# Design review: a minibinder against the abscisic acid receptor PYR1

The binder covers a surface of Arabidopsis thaliana PYR1 where a helix lies beside several loops and short stretches of strand. Nonpolar side chains share this surface with charged groups and exposed loop backbone. The binder is a helical protein of 94 residues. All structures and binding outcomes here are computational estimates, and none has been measured.

Target sequence: MPSELTPEERSELKNSIAEFHTYQLDPGSCSSLHAQRIHAPPELVWSIVRRFDKPQTYKHFIKSCSVEQNFEMRVGCTRDVIVISGLPANTSTERLDILDDERRVTGFSIIGGEHRLTNYKSVTTVHRFEKENRIWTVVLESYVVDMPEGNSEDDTRMFADTVVKLNLQKLATVAEAMARNSGDGSGSQVT

Starting binder: QSELYKEKIEKLLAESKSPLATDVFMGVFFSKIPPEEFLKAMKKNVKEDINKISDKEVKEFKEFLELLRLWQEGSMPDEAKMVQEVLDFAKEVR

Computed backbone of the complex, before any changes:
Amino acid sequence: MPSELTPEERSELKNSIAEFHTYQLDPGSCSSLHAQRIHAPPELVWSIVRRFDKPQTYKHFIKSCSVEQNFEMRVGCTRDVIVISGLPANTSTERLDILDDERRVTGFSIIGGEHRLTNYKSVTTVHRFEKENRIWTVVLESYVVDMPEGNSEDDTRMFADTVVKLNLQKLATVAEAMARNSGDGSGSQVT
Amino acid sequence: QSELYKEKIEKLLAESKSPLATDVFMGVFFSKIPPEEFLKAMKKNVKEDINKISDKEVKEFKEFLELLRLWQEGSMPDEAKMVQEVLDFAKEVR
Repeated sequence: MPSELTPEERSELKNSIAEFHTYQLDPGSCSSLHAQRIHAPPELVWSIVRRFDKPQTYKHFIKSCSVEQNFEMRVGCTRDVIVISGLPANTSTERLDILDDERRVTGFSIIGGEHRLTNYKSVTTVHRFEKENRIWTVVLESYVVDMPEGNSEDDTRMFADTVVKLNLQKLATVAEAMARNSGDGSGSQVT
Repeated sequence: QSELYKEKIEKLLAESKSPLATDVFMGVFFSKIPPEEFLKAMKKNVKEDINKISDKEVKEFKEFLELLRLWQEGSMPDEAKMVQEVLDFAKEVR
């Protein structure tokens, strides 16, 4: 359970965690759940996270992302990611599994590329909170992945947890900066 | 213990302005690159970049490598040895 959340936040998210972030684990796989509080409206956060074709806008380790010509962002579409690295190319081919704008749920699977991850699947949900006229967002991201033969669960988690945490931190930074700019009389809002 | 190492590694990766830490992290956890090719590439990258970053950034990179090696020592000894060789080379050139 994400420890950074307040008791009230954890209580409000309990059903969503059960529905979207709970995995029936096969032997040799592991899962994790991460949370990020973001001081920006959930609509703004969702506008970033939903862009399957633009992961570089909020993810740490992406050098480039390409999609087919005539790309349509629908379940089953794919993206080809080149990881930021001074090493020989590290690539990932990823498939969009879930895109639900009404519930603010998205998910993807890694289906190919030159890397060590096997059967990686991820789900991200964006949640609205409001108290005393303050609106903020909590993003939940979970994954399930196979543990390579000979690796411990901790070693497998080390990479995936680090990537997810850093990506969520960058998402928060980007979204909060955009909210500050919009809140200061941006032409995109009526004052 | 190991959670403290993990948190410190995460912080150093997040705050690093040099690509060196990211290159090592991706090379030992994500990439399928053979150890010999990894070391050749990382020695090249260290040689090119280590004199372009501040003394503080060099110190942080070396600390990152030490923490990563300690994390991997018990469960990923081949990767820990790869990280140690990068650390030794970084100390040799700066």

Each mutant is compared with its parent, the best design up to that point. Substitutions are always in the binder.

## The target helix around Asp155

Changing tryptophan 71 to serine is predicted to leave binding about the same, so the parent stays. From binder helix 4, the tryptophan lies against target Asp154 and Met158 and hydrogen bonds to Asp155. Serine only grazes Asp155, which suggests that the large ring's contacts are dispensable here.

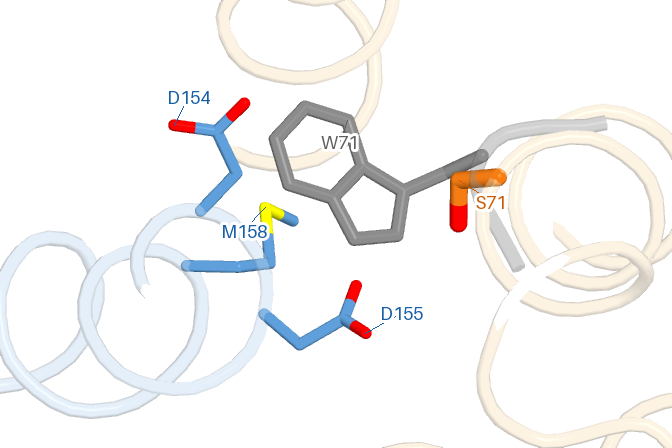
Tryptophan 71 to serine beside target Asp154, Asp155 and Met158, with the old side chain gray, the new one orange and target residues blue. These views use one predicted model apiece and draw its polar contacts as dashes; a bond that most other predictions lack is treated as absent in the text.

Phenylalanine 29 to arginine, in binder helix 2, is predicted to impair binding slightly and is not kept. The phenyl ring rests on target Met158 and Phe159. Arginine still reaches Phe159 and hydrogen bonds to the Asp155 backbone, but leaves Met158. The polar bond apparently does not quite repay the lost nonpolar packing.

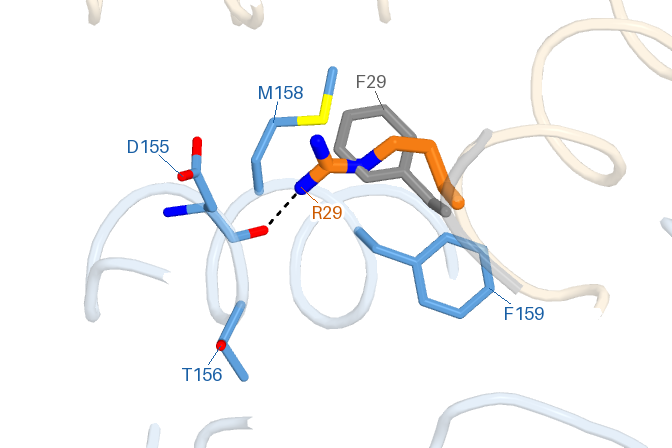
Phenylalanine 29 to arginine, with target Asp155, Thr156, Met158 and Phe159.

## The target loops at His60, Ser85 and His115

The next mutant combines serine 2 to lysine, aspartate 23 to glutamine, lysine 32 to proline and glutamate 79 to tyrosine. It is predicted to improve binding and becomes the parent. Binder Lys2 forms a salt bridge with target Asp154, while position 23 trades a hydrogen bond to the target's Gly86 backbone for packing against Ser85 and Gly86. Binder Pro32 adds target Ala89 and Glu114 to the existing His115 contact and may stiffen its own loop. Binder Tyr79 lies against target Arg116, replacing a salt bridge. No single substitution can be credited.

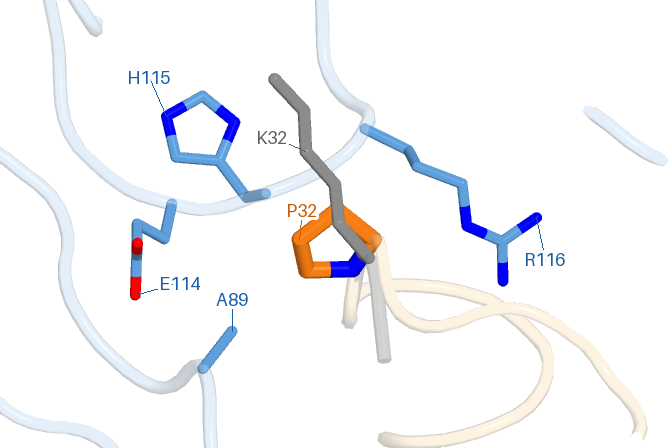
Lysine 32 to proline, with target Ala89, Glu114, His115 and Arg116.

A slight improvement in binding is predicted for threonine 22 to aspartate, which is carried forward. This helix 2 position stays against target Phe61 and gains a hydrogen bond to His60. A carboxylate is a good acceptor for a histidine ring, a plausible source of the gain.

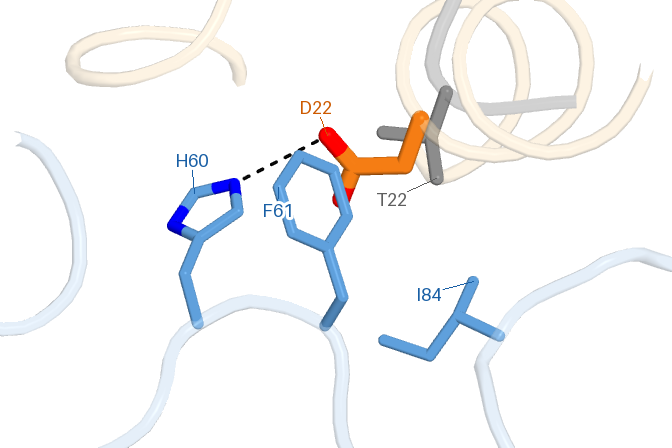
Threonine 22 to aspartate, near target His60, Phe61 and Ile84.

Together, proline 19 to tryptophan, phenylalanine 25 to tyrosine, phenylalanine 30 to isoleucine and tyrosine 79 to glutamine are predicted to impair binding, and are dropped. Binder Trp19 gains packing against target Ile84, and binder Tyr25 hydrogen bonds to target Thr162 and the Met158 backbone. Binder Ile30 keeps its backbone bond to target Arg116 but loses Val83, while position 79 remains marginal. Poorer filling at position 30, or the cost of burying a hydroxyl at 25, could outweigh the additions.

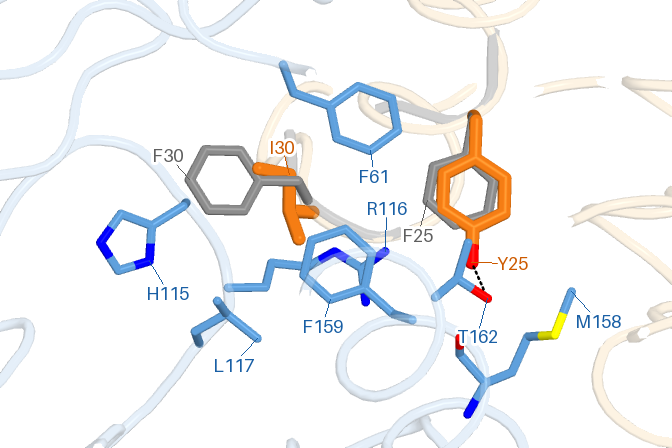
Phenylalanine 30 to isoleucine and phenylalanine 25 to tyrosine, among target Phe61, His115, Arg116, Leu117, Phe159 and Thr162.

## Binder helices 4 and 2

Glutamate 60 to asparagine has little predicted effect on binding and is not adopted. Neither side chain makes a lasting target contact from this part of helix 4. The backbone hydrogen bond from binder Leu13 to target His60 disappears, so such distant shifts deserve little weight alone.

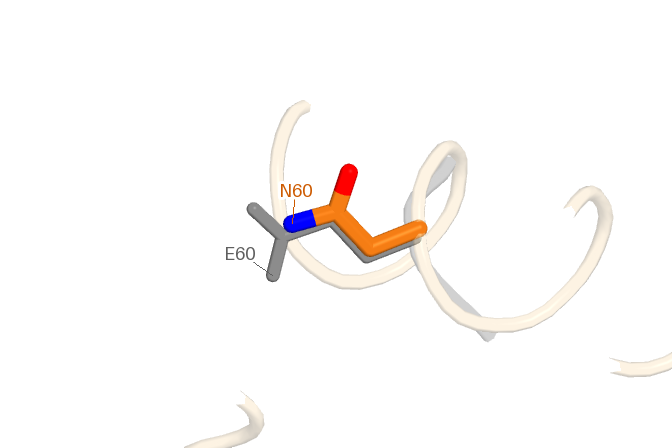
Glutamate 60 to asparagine, with no target residue near enough to draw.

With tryptophan 71 to phenylalanine, predicted binding is essentially unchanged, and the parent stands. The smaller ring retains target Asp154 and Met158 but gives up Asp155, consistent with the tolerance of serine here.

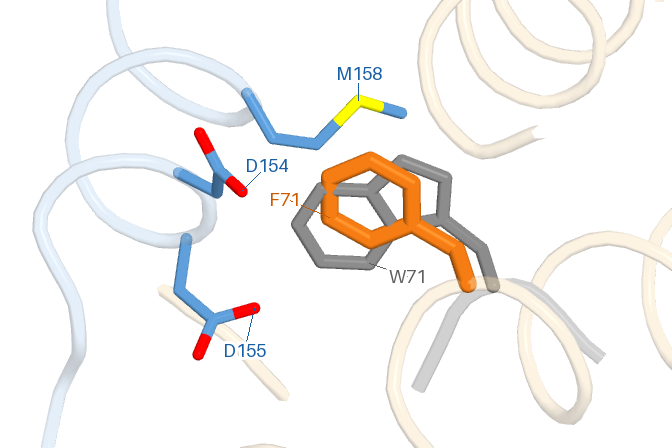
Tryptophan 71 to phenylalanine, with target Asp154, Asp155 and Met158.

Pairing glutamine 23 to histidine with phenylalanine 25 to leucine is predicted to impair binding, so neither is retained. Histidine keeps target Ser85 and Gly86 and adds Ile84. Leucine still meets target Phe61 and Phe159 but falls short of Thr162. Reduced packing at position 25 seems the likelier cause, though the pair is not separated.

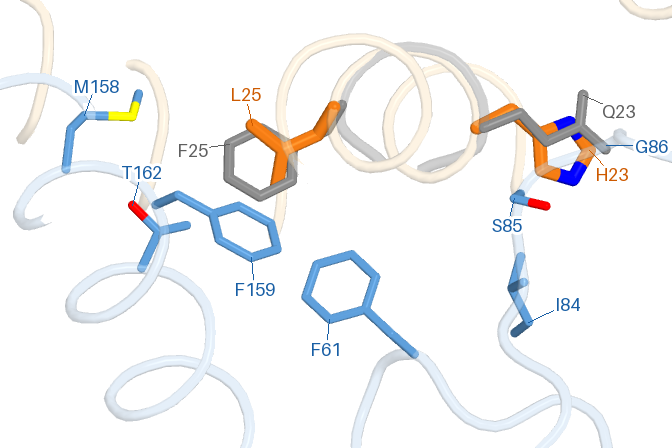
Phenylalanine 25 to leucine and glutamine 23 to histidine, with target Phe61, Ile84, Ser85, Gly86, Phe159 and Thr162.

A mutant carrying leucine 13 to tyrosine, valine 28 to asparagine, serine 31 to tryptophan and tryptophan 71 to tyrosine is predicted to impair binding severely and is set aside. It cannot be placed reliably on the target, so its contacts are unknown. In the parent, the backbones of binder Val28 and Ser31 hydrogen bond to target Arg116, and the serine also bonds to target Asn90. Tryptophan may be too bulky for that close approach.

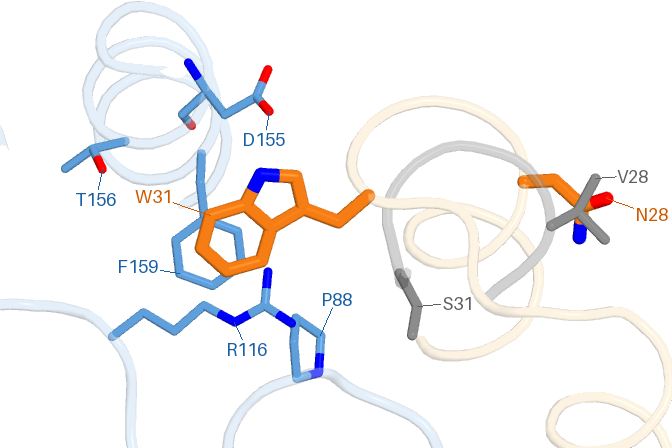
Serine 31 to tryptophan and valine 28 to asparagine, with the parent overlaid on the mutant's pose near target Pro88, Arg116, Asp155 and Phe159.

Aspartate 22 to valine, phenylalanine 25 to asparagine, valine 28 to aspartate and serine 31 to glutamine are jointly predicted to impair binding greatly, and the parent remains. The modelled pose is again uncertain. Valine cannot make the side-chain bond to target His60, and asparagine is a poor substitute for a ring against target Phe61 and Phe159. Both unplaceable mutants also alter positions 28 and 31, which casts suspicion on them without isolating either.

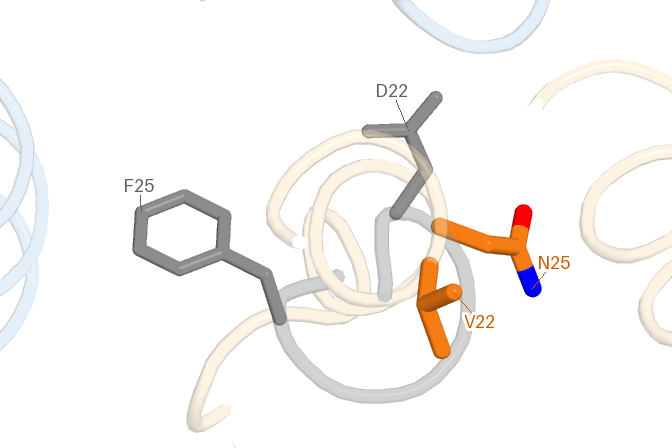
Phenylalanine 25 to asparagine and aspartate 22 to valine, with the parent overlaid on the mutant's pose and no target residue close enough to show.

On its own, tryptophan 71 to tyrosine is predicted to make little difference to binding and is not kept. Tyrosine contacts target Met158 and hydrogen bonds to the Asp154 backbone. The severe loss in the earlier mutant containing it therefore probably stems from the accompanying substitutions.

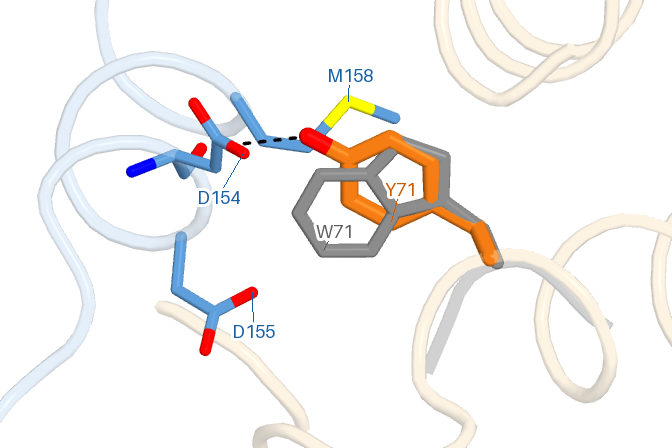
Tryptophan 71 to tyrosine, with target Asp154, Asp155 and Met158.

## Target Phe159 and the surrounding rim

Combining glutamate 10 to glutamine, aspartate 22 to serine, proline 32 to lysine and tryptophan 71 to phenylalanine leaves predicted binding level, and the parent in place. In helix 1, binder Gln10 replaces a salt bridge to target Lys165 with hydrogen bonds to Lys165 and Thr162. Binder Ser22 loses the target His60 bond, the new lysine exchanges target Glu114 for Arg116, and the phenylalanine behaves as before. Small gains and losses may cancel.

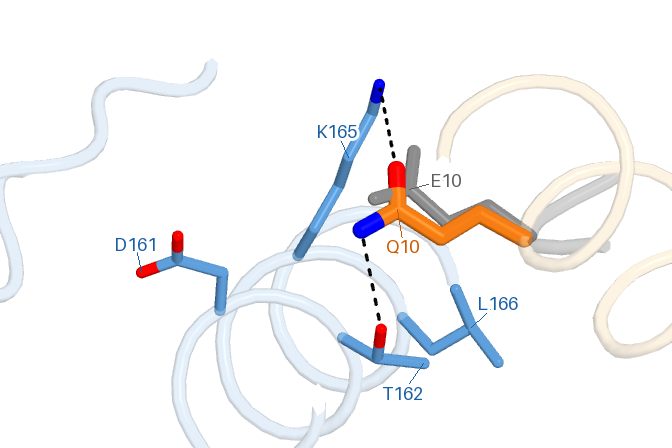
Glutamate 10 to glutamine, facing target Asp161, Thr162, Lys165 and Leu166.

For alanine 41 to aspartate, asparagine 45 to glutamate, tryptophan 71 to tyrosine and methionine 76 to glutamine, no appreciable change in binding is predicted, and none is carried forward. Binder Asp41 and Tyr71 hydrogen bond to the target backbone at Leu87 and Asp154, respectively. Binder Glu45 has no stable partner, and the glutamine only brushes target Asp155, where methionine packs in the parent. These peripheral sites appear to accept polar residues.

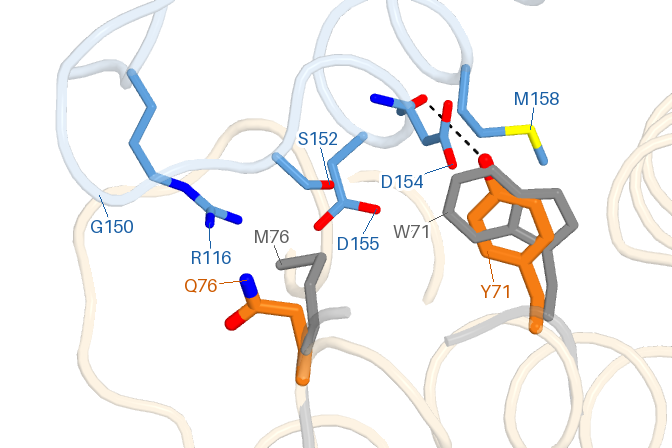
Tryptophan 71 to tyrosine and methionine 76 to glutamine, near target Gly150, Ser152, Asp154, Asp155 and Met158.

Lysine 6 to phenylalanine, alanine 14 to tyrosine, aspartate 22 to asparagine and phenylalanine 25 to valine are together predicted to impair binding sharply and are discarded. The new aromatics gain contacts along the target helix, and the asparagine preserves the bond to target His60. However, the salt bridges from binder positions 6 and 10 to target Asp161 and Lys165 vanish. Binder Val25 reaches only target Phe159, losing Phe61 and Thr162. Lost charge pairing and poorer central packing may both contribute.

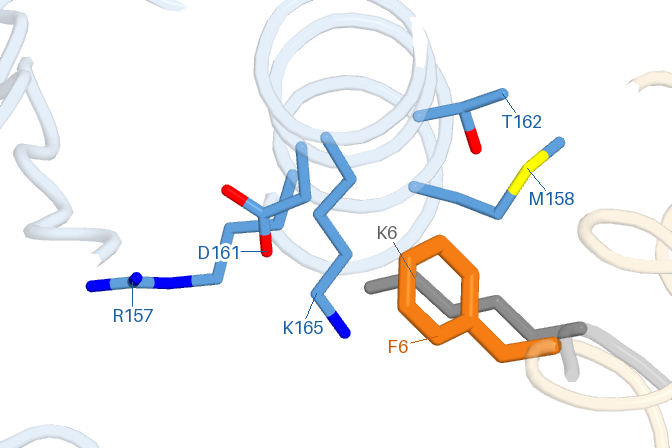
Lysine 6 to phenylalanine, with target Arg157, Met158, Asp161, Thr162 and Lys165.

The mutant with phenylalanine 25 to tryptophan, phenylalanine 29 to tyrosine, isoleucine 33 to tryptophan and tryptophan 71 to asparagine is predicted to impair binding and is not adopted. Binder Trp25 adds target Met158, while the tyrosine shifts from Met158 to target Asp155. Binder Trp33 adds target Pro88, and the asparagine retains only Met158. The contacts offer no clear explanation, though larger rings may crowd target Phe159.

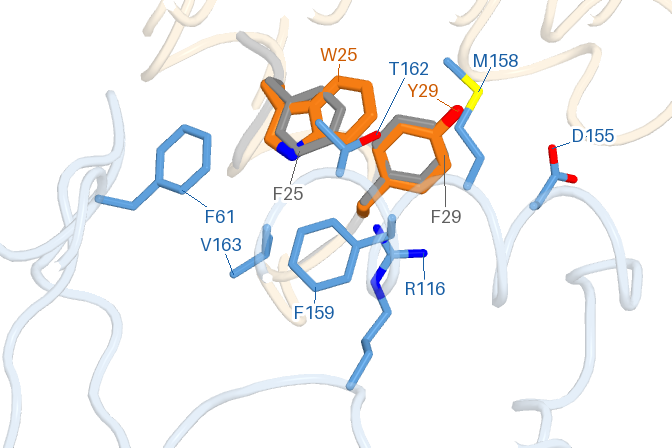
Phenylalanine 25 to tryptophan and phenylalanine 29 to tyrosine, with target Phe61, Arg116, Asp155, Met158, Phe159 and Thr162.

Alanine 41 to glycine with tryptophan 71 to phenylalanine is predicted to be neutral for binding, so the parent continues. Either small residue at position 41 only skims target Leu87, and phenylalanine again covers target Asp154 and Met158. Little of importance seems to be removed.

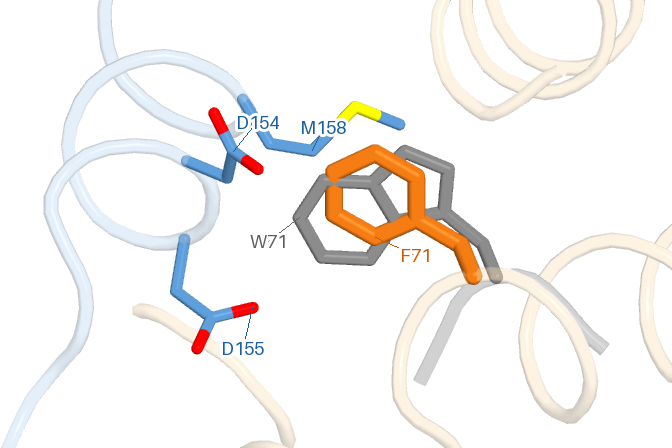
Tryptophan 71 to phenylalanine, alongside target Asp154, Asp155 and Met158.

## The target segment from Val83 to Pro88, and binder helix 1

Isoleucine 9 to tryptophan plus methionine 26 to isoleucine is predicted to impair binding slightly, and both are left behind. Position 9 stays on target Met158. Binder Ile26 keeps target Phe61, Val83 and Phe159 and adds Ile84 and Leu87, but binder Glu10 loses packing against target Thr162 and Lys165. Added bulk or branching may displace neighbouring residues.

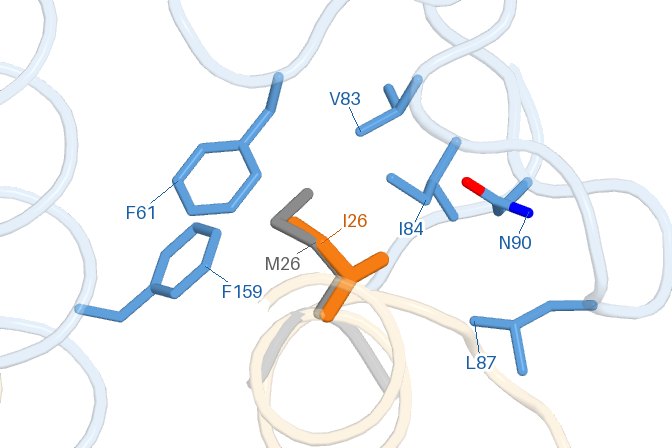
Methionine 26 to isoleucine, among target Phe61, Val83, Ile84, Leu87, Asn90 and Phe159.

Changing lysine 6 to aspartate, glutamate 10 to tyrosine, methionine 26 to asparagine and methionine 42 to leucine is predicted to impair binding greatly, so the parent is retained. The salt bridges to target Asp161 and Lys165 are lost, and position 6 now carries the same charge as its former partner. Binder Asn26, short and polar, hardly reaches target Val83 and Phe159. The tyrosine's new hydrogen bond to target Gln169 apparently cannot compensate, while the leucine preserves contact with target Leu87.

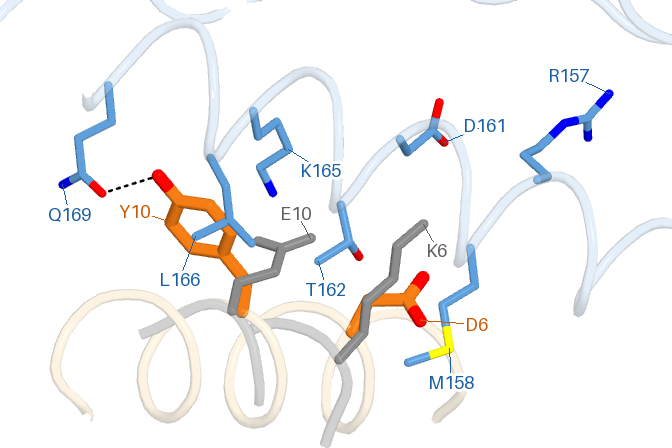
Glutamate 10 to tyrosine and lysine 6 to aspartate, with target Met158, Asp161, Lys165, Leu166 and Gln169.

In binder helix 3, phenylalanine 38 to glutamine and methionine 42 to phenylalanine are predicted to improve binding slightly, and both are kept. Glutamine reaches target Leu87, where the parent's ring makes no steady contact, and the new phenylalanine takes over methionine's packing against the same leucine. Binder Met26 and Ile33 also gain target Ile84 and Pro88, respectively. The pair may fit more closely around this loop, although their separate contributions are unknown.

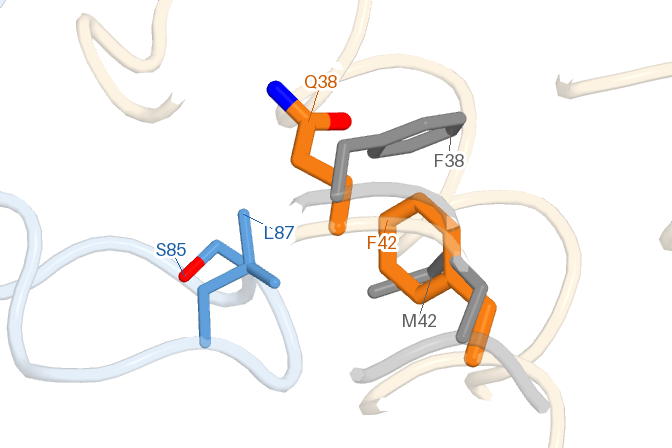
Methionine 42 to phenylalanine and phenylalanine 38 to glutamine, with target Ser85 and Leu87.

## The whole interface

This last mutant is the best design, and is predicted to bind far better than the starting binder. It carries the new residues Lys2, Asp22, Gln23, Pro32, Gln38, Phe42 and Tyr79.

Final binder: QKELYKEKIEKLLAESKSPLADQVFMGVFFSPIPPEEQLKAFKKNVKEDINKISDKEVKEFKEFLELLRLWQEGSMPDYAKMVQEVLDFAKEVR

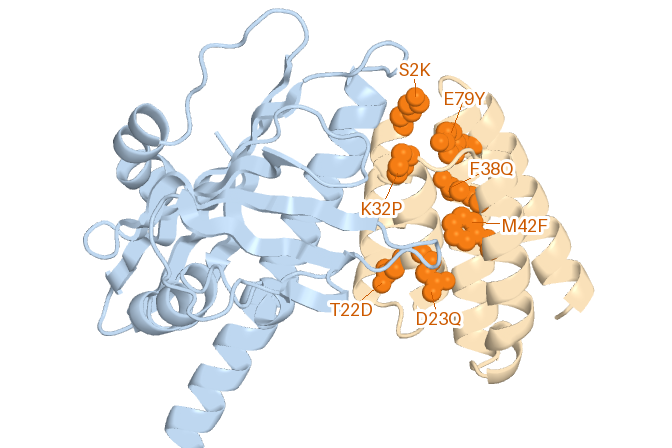
The final complex, with the target pale blue, the binder pale orange and side chains that differ from the start as orange spheres.

The predictions favor a nonpolar centre on binder helix 2, with Phe25, Met26, Phe29 and Phe30 gathered around target Phe159 and extending to its neighbours Phe61, Val83, Leu117 and Met158. Every mutant that replaces binder Phe25 fares worse, whether the replacement is smaller or larger, although each carries other substitutions. Just beyond, the binder backbone from Val28 to Ser31 hydrogen bonds to target Arg116, and the small Ser31 side chain reaches target Asn90.

Around that centre, the favored design pairs binder Lys6 with target Asp161 and binder Glu10 with target Lys165, though glutamine at position 10 is tolerated in one combination. It offers target His60 an acceptor from position 22, sets a proline against target His115, and covers target Leu87 from positions 33, 38 and 42. Binder position 71 accepts serine, phenylalanine or tyrosine with little predicted effect.

The predictions argue against charged or small polar residues in the nonpolar centre, resizing binder Phe25, disturbing positions 28 and 31 together, and giving up the salt bridges at positions 6 and 10 in exchange for aromatic contacts.